# Designing a nanobody against an inorganic diphosphatase

The target was an inorganic diphosphatase from the FCB group of bacteria, a type of enzyme that splits pyrophosphate into phosphate. Its site combined a helical face with neighbouring loops.

Target sequence: MNSAGWVDWELWEGFIRLKGITIDRPLHSVHPQYEEIVYPIDYGYVNSTVSADGEEQDIFVGTANNGLVGAIFTEDHQKSDRECKLIYDCSPKEIYLVNGFINFLPNLMHGRLLMRYLMKDLW

Starting nanobody: EVQLVESGGGLVQPGGSLRLSCAASGVTSSDNFMGWFRQAPGKGREFVATHRILDGIGRTNYADSVKGRFTISRDNAGNSVYLQMNSLRAEDTAVYYCLFSLFSIERGPRLYYYWGQGTQVTVSS

Structure prediction before any mutation:
């Protein structure tokens, strides 16, 4: 997983199924830095994974039971870092929630959505 | 424009009860969540209880510290949320904030947060 804007979908879906997910920012929890921001969806990490920055691979988890459906590549303007966050088990509305959450204040952070499947094929 | 009206705070003895209410007006979307967050002096704002509606399906969440004592409810017709707080303890003392958040795609995907002004709950003998 890197900042090149692509994802090996089969590899990462396999990791998710093999290693499992830990949710550490559940739905409706308050953002640790911006107290007016609330997570609109479960957020956590894929267990026993290390991304390019030495931390576990971040993941949003919805309720649609449709597997790995996309990723969002983020740039945090205050920390000057870039990350990739997986989008798993998310309906189209939940994908919109993730995009809206990441891009809530684009001067602080912005994200670029990468879909595994066409949005219309998930409706 | 969305407006929130909160009520129900006050002073109560340990073991007592309070009921908080929050009404949202000016709402046009059925996909939203409402809930209660609290902030004690010198601490960060924390999640208490929420109810989300997405595609007509409701989901309720509680903080572990309030499970079994607090009950969130919501009217079917409107955008009002209630928090029944039973068996209150001193550590429940805080300003309680209502949150209304909605999802809109009319002008692109947008997530909106509307916070109430807060209502004080004080649990003291």
């Amino acid at each position: 997983m890197n900042s090149a804007g692509w994802v090996d979908w089969e590899l990462w879906e396999g990791f998710i199924r093999l290693k499992g997910i830990t949710i550490d920012r559940p739905l409706h929890s308050v953002h640790p830095q911006y107290e007016e921001i609330v997570y609109p969806i479960d957020y956590g990490y894929v267990n026993s994974t290390v991304s390019a920055d030495g931390e576990e691979q971040d993941i949003f988890v919805g309720t649609a039971n449709n597997g790995l459906v996309g990723a969002i590549f983020t740039e945090d303007h205050q920390k000057s870092d870039r990350e990739c966050k997986l989008i798993y088990d998310c309906s189209p509305k939940e994908i919109y929630l993730v995009n809206g959450f990441i891009n809530f204040l684009p001067n602080l952070m912005h994200g670029r959505l990468l879909m595994r499947y066409l949005m219309k094929d998930l409706w | 424009e969305v407006q929130l009206v909160e009520s129900g705070g006050g002073l109560v003895q340990p073991g007592g009860s309070l009921r908080l209410s929050c009404a949202a007006s000016g709402v046009t979307s059925s996909d939203n969540f409402m809930g209660w967050f609290r902030q004690a002096p010198g601490k960060g704002r924390e999640f208490v209880a929420t109810h989300r509606i997405l595609d007509g399906i409701g989901r309720t969440n509680y903080a572990d510290s309030v499970k079994g004592r607090f009950t969130i409810s919501r009217d079917n017709a409107g955008n009002s949320v209630y928090l029944q707080m039973n068996s209150l303890r001193a550590e429940d003392t805080a300003v309680y904030y209502c949150l209304f958040s909605l999802f809109s795609i009319e002008r692109g995907p947008r997530l909106y947060y509307y916070w109430g002004q807060g209502t004080q709950v004080t649990v003291s003998s």

Residues are numbered sequentially along each chain, without an antibody numbering scheme. All structures and outcomes here were computed, and none was checked by experiment. Each candidate added mutations to the parent, the best nanobody up to that point.

## T50S + F103L

Thr50 in the nanobody's CDR2 packed and hydrogen-bonded against target His28, while Phe103 in CDR3 rested on target Leu97. The candidate scored above the starting design and became the parent.

Ser50 kept both interactions, and Leu103 reached target Lys93 and Tyr96 as well as Leu97. Elsewhere, Leu111 gained target Gly100 and Phe33 lost target Val38. Leucine may have fitted the helix better than a rigid ring, though either mutation could explain the gain.

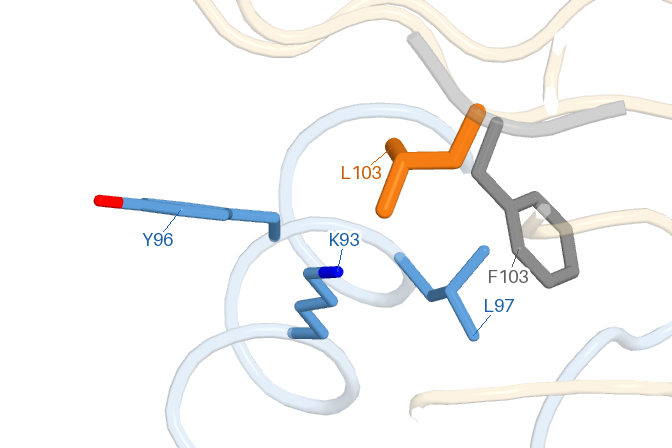
F103L beside target Lys93, Tyr96 and Leu97, with the old side chain gray, the new one orange and target residues blue. Here and below, any dashes link polar atoms that lie close in one sampled model; the discussion ignores those that don't recur across predictions.

## R52L + L111H

Arg52 in CDR2 hydrogen-bonded to the target's Pro40 backbone and formed a salt bridge with Glu94. Leu111 in CDR3 lay against target Pro40, Gly100 and Phe101. This pair ranked far worse than the parent.

No reliable binding pose emerged. Leucine cannot supply arginine's polar bonds, and histidine probably suited the nonpolar patch poorly.

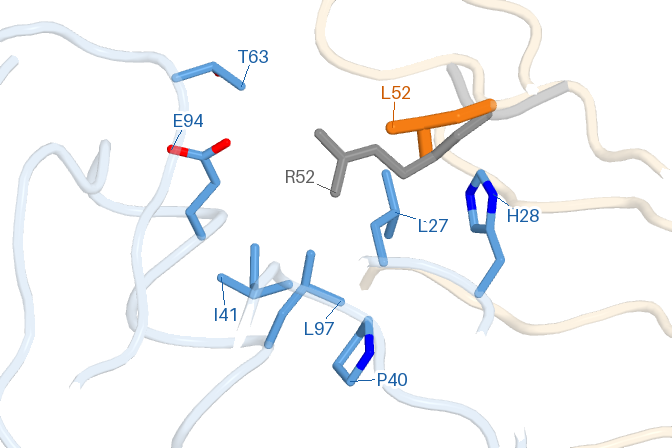
R52L, overlaid on the parent's pose, near target Pro40 and Glu94.

## R59Y + Y113H

Arg59 in CDR2 touched target Leu27. Tyr113 in CDR3 covered target Ile37, Val38 and Phe104 and hydrogen-bonded to the Val38 backbone. The candidate scored far below the parent.

Its placement was uncertain. A smaller, more polar histidine may have covered that hydrophobic cluster poorly, although Tyr59 could also have interfered.

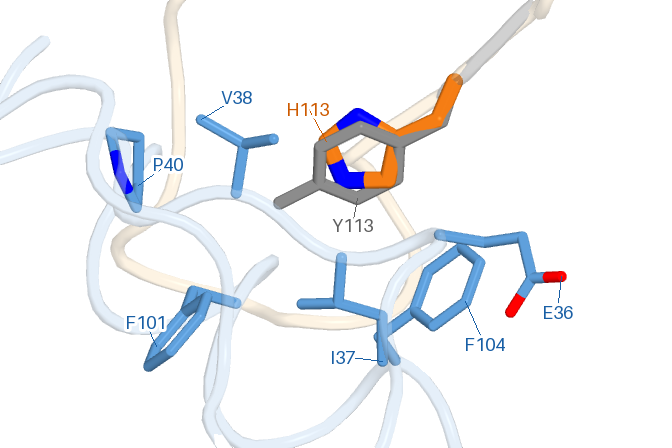
Y113H, overlaid on the parent's pose, near target Ile37, Val38 and Phe104.

## D31W + D55E

Asp31 in CDR1 and Asp55 in CDR2 both formed salt bridges with target Lys93. Changing them produced a far worse ranking.

The model found no convincing pose. Tryptophan replaced one charge with bulk, and the longer glutamate may have misplaced the other.

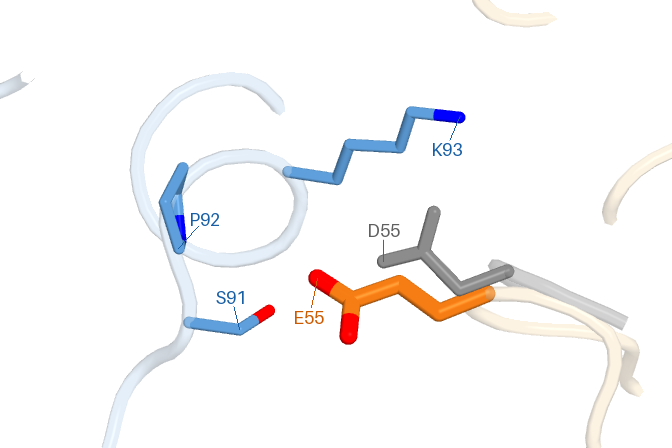
D55E, overlaid on the parent's pose, near target Pro92 and Lys93.

## P109W + Y113S

Within CDR3, Pro109 leaned on target Tyr96, and Tyr113 spanned target Ile37, Val38 and Phe104. The result fell far below the parent.

No dependable complex was predicted. Serine was probably too small to replace the tyrosine ring, while exchanging proline for tryptophan may have reshaped the loop.

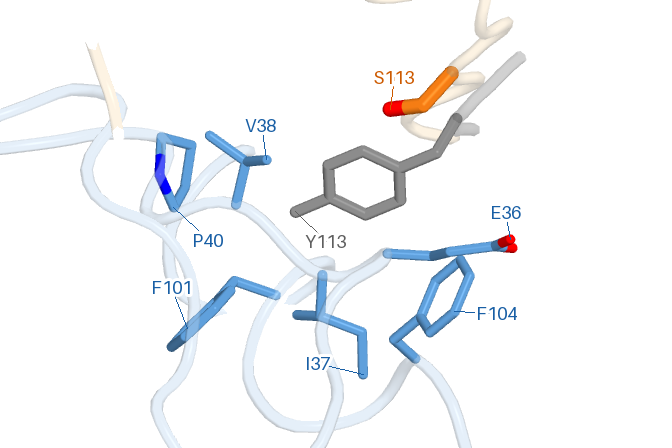
Y113S with target Ile37, Val38 and Phe104.

## S50F + L111E

Ser50 hydrogen-bonded to target His28, and Leu111 packed against target Pro40, Gly100 and Phe101. Together the mutations ranked far worse.

The nanobody could not be placed with confidence. Phenylalanine lacked the hydroxyl and may have crowded His28, while glutamate would have brought an unpaired charge to a nonpolar surface.

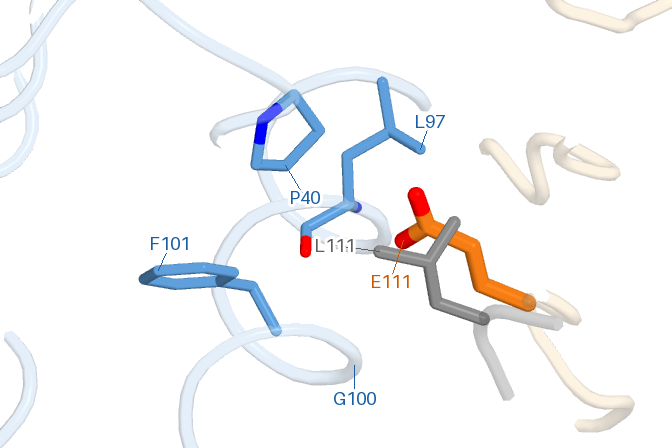
L111E, overlaid on the parent's pose, near target Pro40, Gly100 and Phe101.

## R52L + I105T

Arg52 engaged the target's Pro40 backbone and Glu94, and Ile105 in CDR3 touched target Tyr96. This candidate scored far below the parent.

Its pose was unresolved. Losing arginine again was a plausible cause, but threonine also offered Tyr96 less hydrophobic surface.

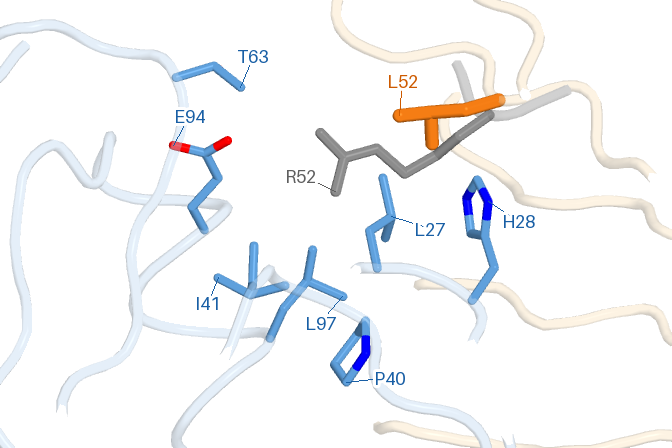
R52L, overlaid on the parent's pose, near target Leu27, Pro40 and Glu94.

## F33W + L103F

Phe33 in CDR1 sat against target His28, and Leu103 met target Lys93, Tyr96 and Leu97. With larger side chains at both positions, the candidate ranked far worse.

No trustworthy pose was found. Because the starting design had accommodated Phe103, crowding by Trp33 was the likelier explanation, though it was not tested alone.

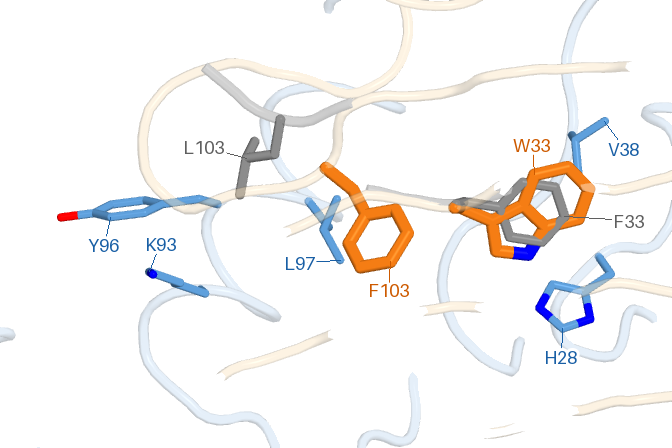
L103F and F33W, overlaid on the parent's pose, near target His28, Tyr96 and Leu97.

## R52V + Y113F

Arg52 hydrogen-bonded to the target's backbone at Pro40, as Tyr113 did at Val38. The candidate landed far below the parent.

It had no well-defined pose. Phenylalanine kept the ring but dropped the hydroxyl, and valine had no polar side-chain group, so lost hydrogen bonding may have been responsible.

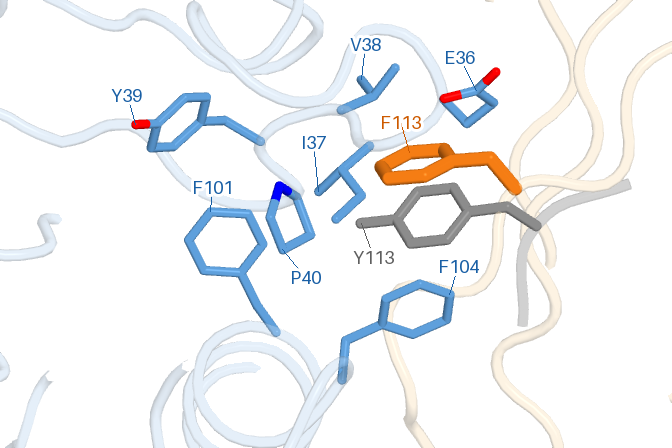
Y113F, overlaid on the parent's pose, near target Ile37, Val38 and Phe104.

## D31E + L54V

Asp31 paired with target Lys93, while Leu54 in CDR2 packed on target Lys93 and Leu97. These substitutions ranked far worse than the parent.

The predicted arrangement was unreliable. Both preserved chemical character but changed length, suggesting that reach mattered at one or both positions.

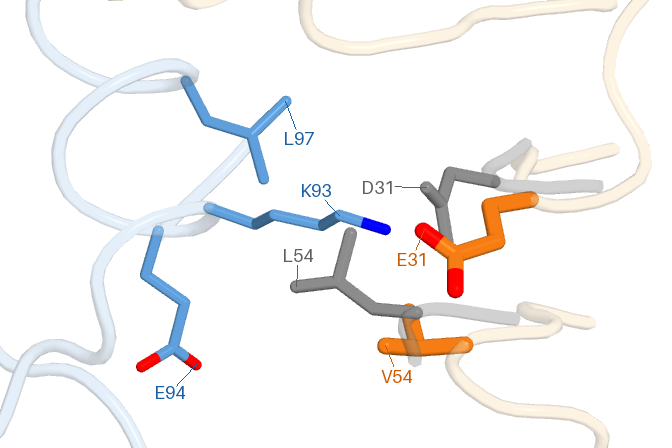
L54V and D31E, overlaid on the parent's pose, near target Lys93 and Leu97.

## F33N + L54N

Phe33 contacted target His28, and Leu54 lay across target Lys93 and Leu97. The double asparagine candidate scored far below the parent.

No credible pose resulted. An amide probably made a poor partner for Leu97 and the hydrocarbon stem of Lys93, though Asn33 may have contributed.

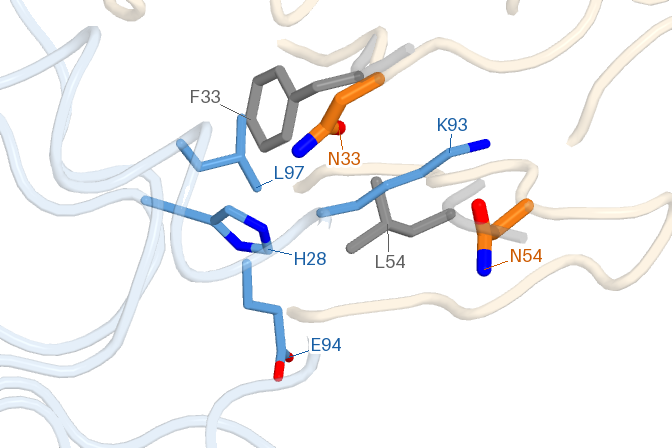
L54N and F33N, overlaid on the parent's pose, near target His28, Lys93 and Leu97.

## F33M + R59V

Phe33 packed against target His28, and Arg59 against neighbouring Leu27. The candidate ranked better and replaced the parent.

Met33 only grazed His28, and Val59 made no lasting contact with the target. These contacts did not explain the gain, but they suggested that the old packing was dispensable.

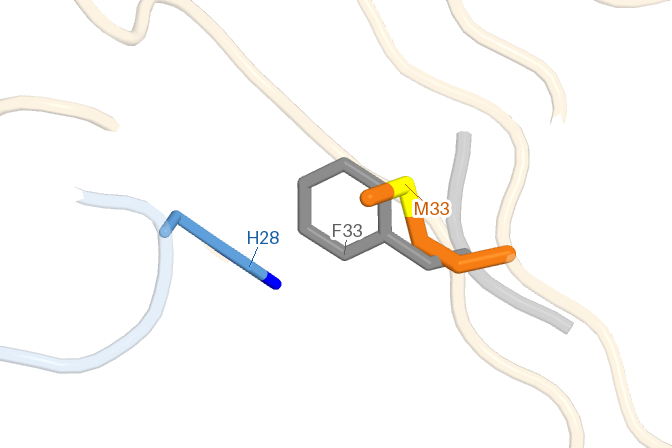
F33M beside target His28.

## P109G + R110G

In the new parent's CDR3, Pro109 touched target Tyr96 and Asn99, and Arg110 hydrogen-bonded to the backbone of target Asn103. The candidate scored below this parent.

Neither glycine held a steady contact. Met33 and Ser50 gained packing on target His28, while Asn61 lost it. The missing side chains and a more flexible loop probably accounted for the decline.

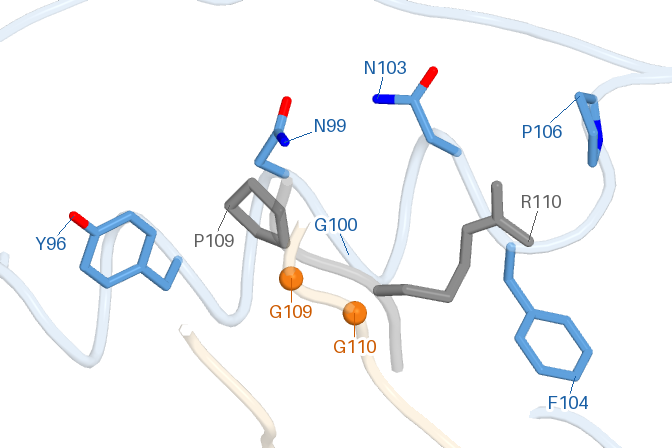
P109G and R110G near target Tyr96, Asn99 and Asn103.

## R52L + L111I

Arg52 still hydrogen-bonded to the target's Pro40 backbone, now without the Glu94 salt bridge. Leu111 packed on target Pro40, Leu97, Gly100 and Phe101 and shared a backbone hydrogen bond with Gly100. The ranking was far worse than the parent's.

Leu52 had no consistent partner. Ile111 kept the packing but lost the Gly100 bond, perhaps because its branching shifted the backbone, and Leu54 lost contact with target Leu97. Hydrophobic packing at 111 was apparently not enough without these interactions.

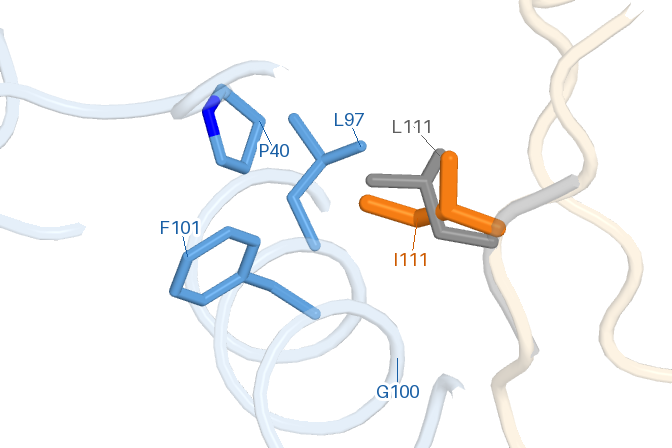
L111I among target Pro40, Leu97, Gly100 and Phe101.

## R52H + L54Q

Arg52 reached the target's Pro40 backbone, and Leu54 covered target Lys93 and Leu97. This combination scored far below the parent.

Its position on the target remained uncertain. Histidine can donate a hydrogen bond but may have been too short, while glutamine made a hydrophobic contact polar.

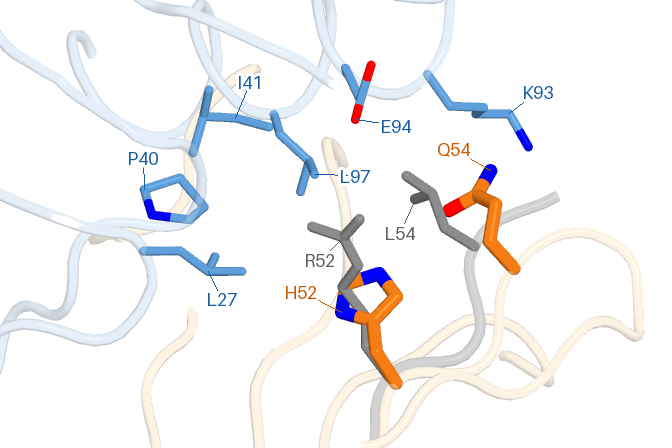
R52H and L54Q, overlaid on the parent's pose, near target Pro40, Lys93 and Leu97.

## D31K + L54Y

Asp31 formed a salt bridge with target Lys93, beside Leu54's packing on Lys93 and Leu97. The candidate ranked far worse.

The prediction settled on no clear pose. Lys31 would be expected to repel target Lys93, and tyrosine may have been too bulky for leucine's place.

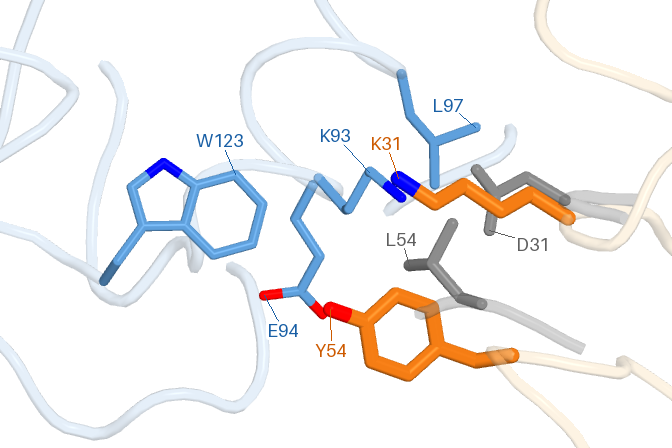
L54Y and D31K, overlaid on the parent's pose, near target Lys93 and Leu97.

## The final design and what the target favors

The best design carried F33M + T50S + R59V + F103L. It ranked far better than the start, with a moderately confident predicted interface.

Final nanobody: EVQLVESGGGLVQPGGSLRLSCAASGVTSSDNMMGWFRQAPGKGREFVASHRILDGIGVTNYADSVKGRFTISRDNAGNSVYLQMNSLRAEDTAVYYCLFSLLSIERGPRLYYYWGQGTQVTVSS

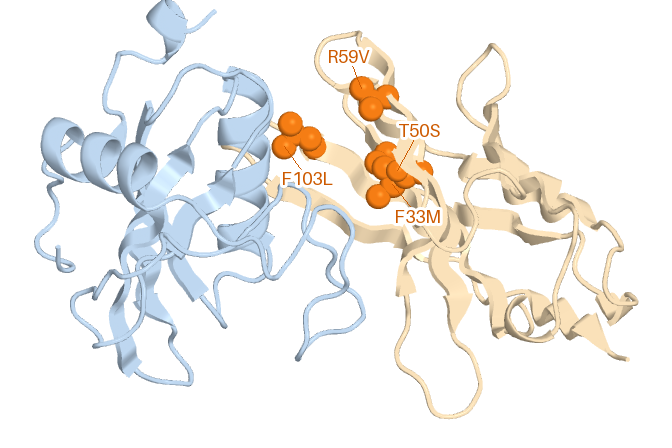
The final complex, with the target pale blue, the nanobody pale orange and side chains that differ from the start as orange spheres.

Because mutations came in pairs, preferences at single positions remained inferences. On the target's helical face, the predictions favored aspartates at nanobody positions 31 and 55 around Lys93, with Leu54, Leu103 and Ile105 covering Lys93, Tyr96 and Leu97 between them. Pro109 and Arg110 extended that coverage, and Leu111 joined hydrophobic packing to a backbone bond with target Gly100.

On the target's loops, the predictions favored the long donor Arg52 at Pro40, Tyr113 at Val38, and a small hydroxyl residue at 50 beside His28. Nanobody Phe37, Phe47, Asn61, Leu99 and Trp115 also contacted these loops but were never varied. Positions 33 and 59 needed little direct contact, and methionine with valine ranked best there.

The predictions argued against replacing Arg52, Leu54, Leu111 or Tyr113, even with similar residues. They also disfavored positive charge facing target Lys93, bulkier side chains near His28, polar groups on the hydrophobic patches, and paired glycines at nanobody positions 109 and 110.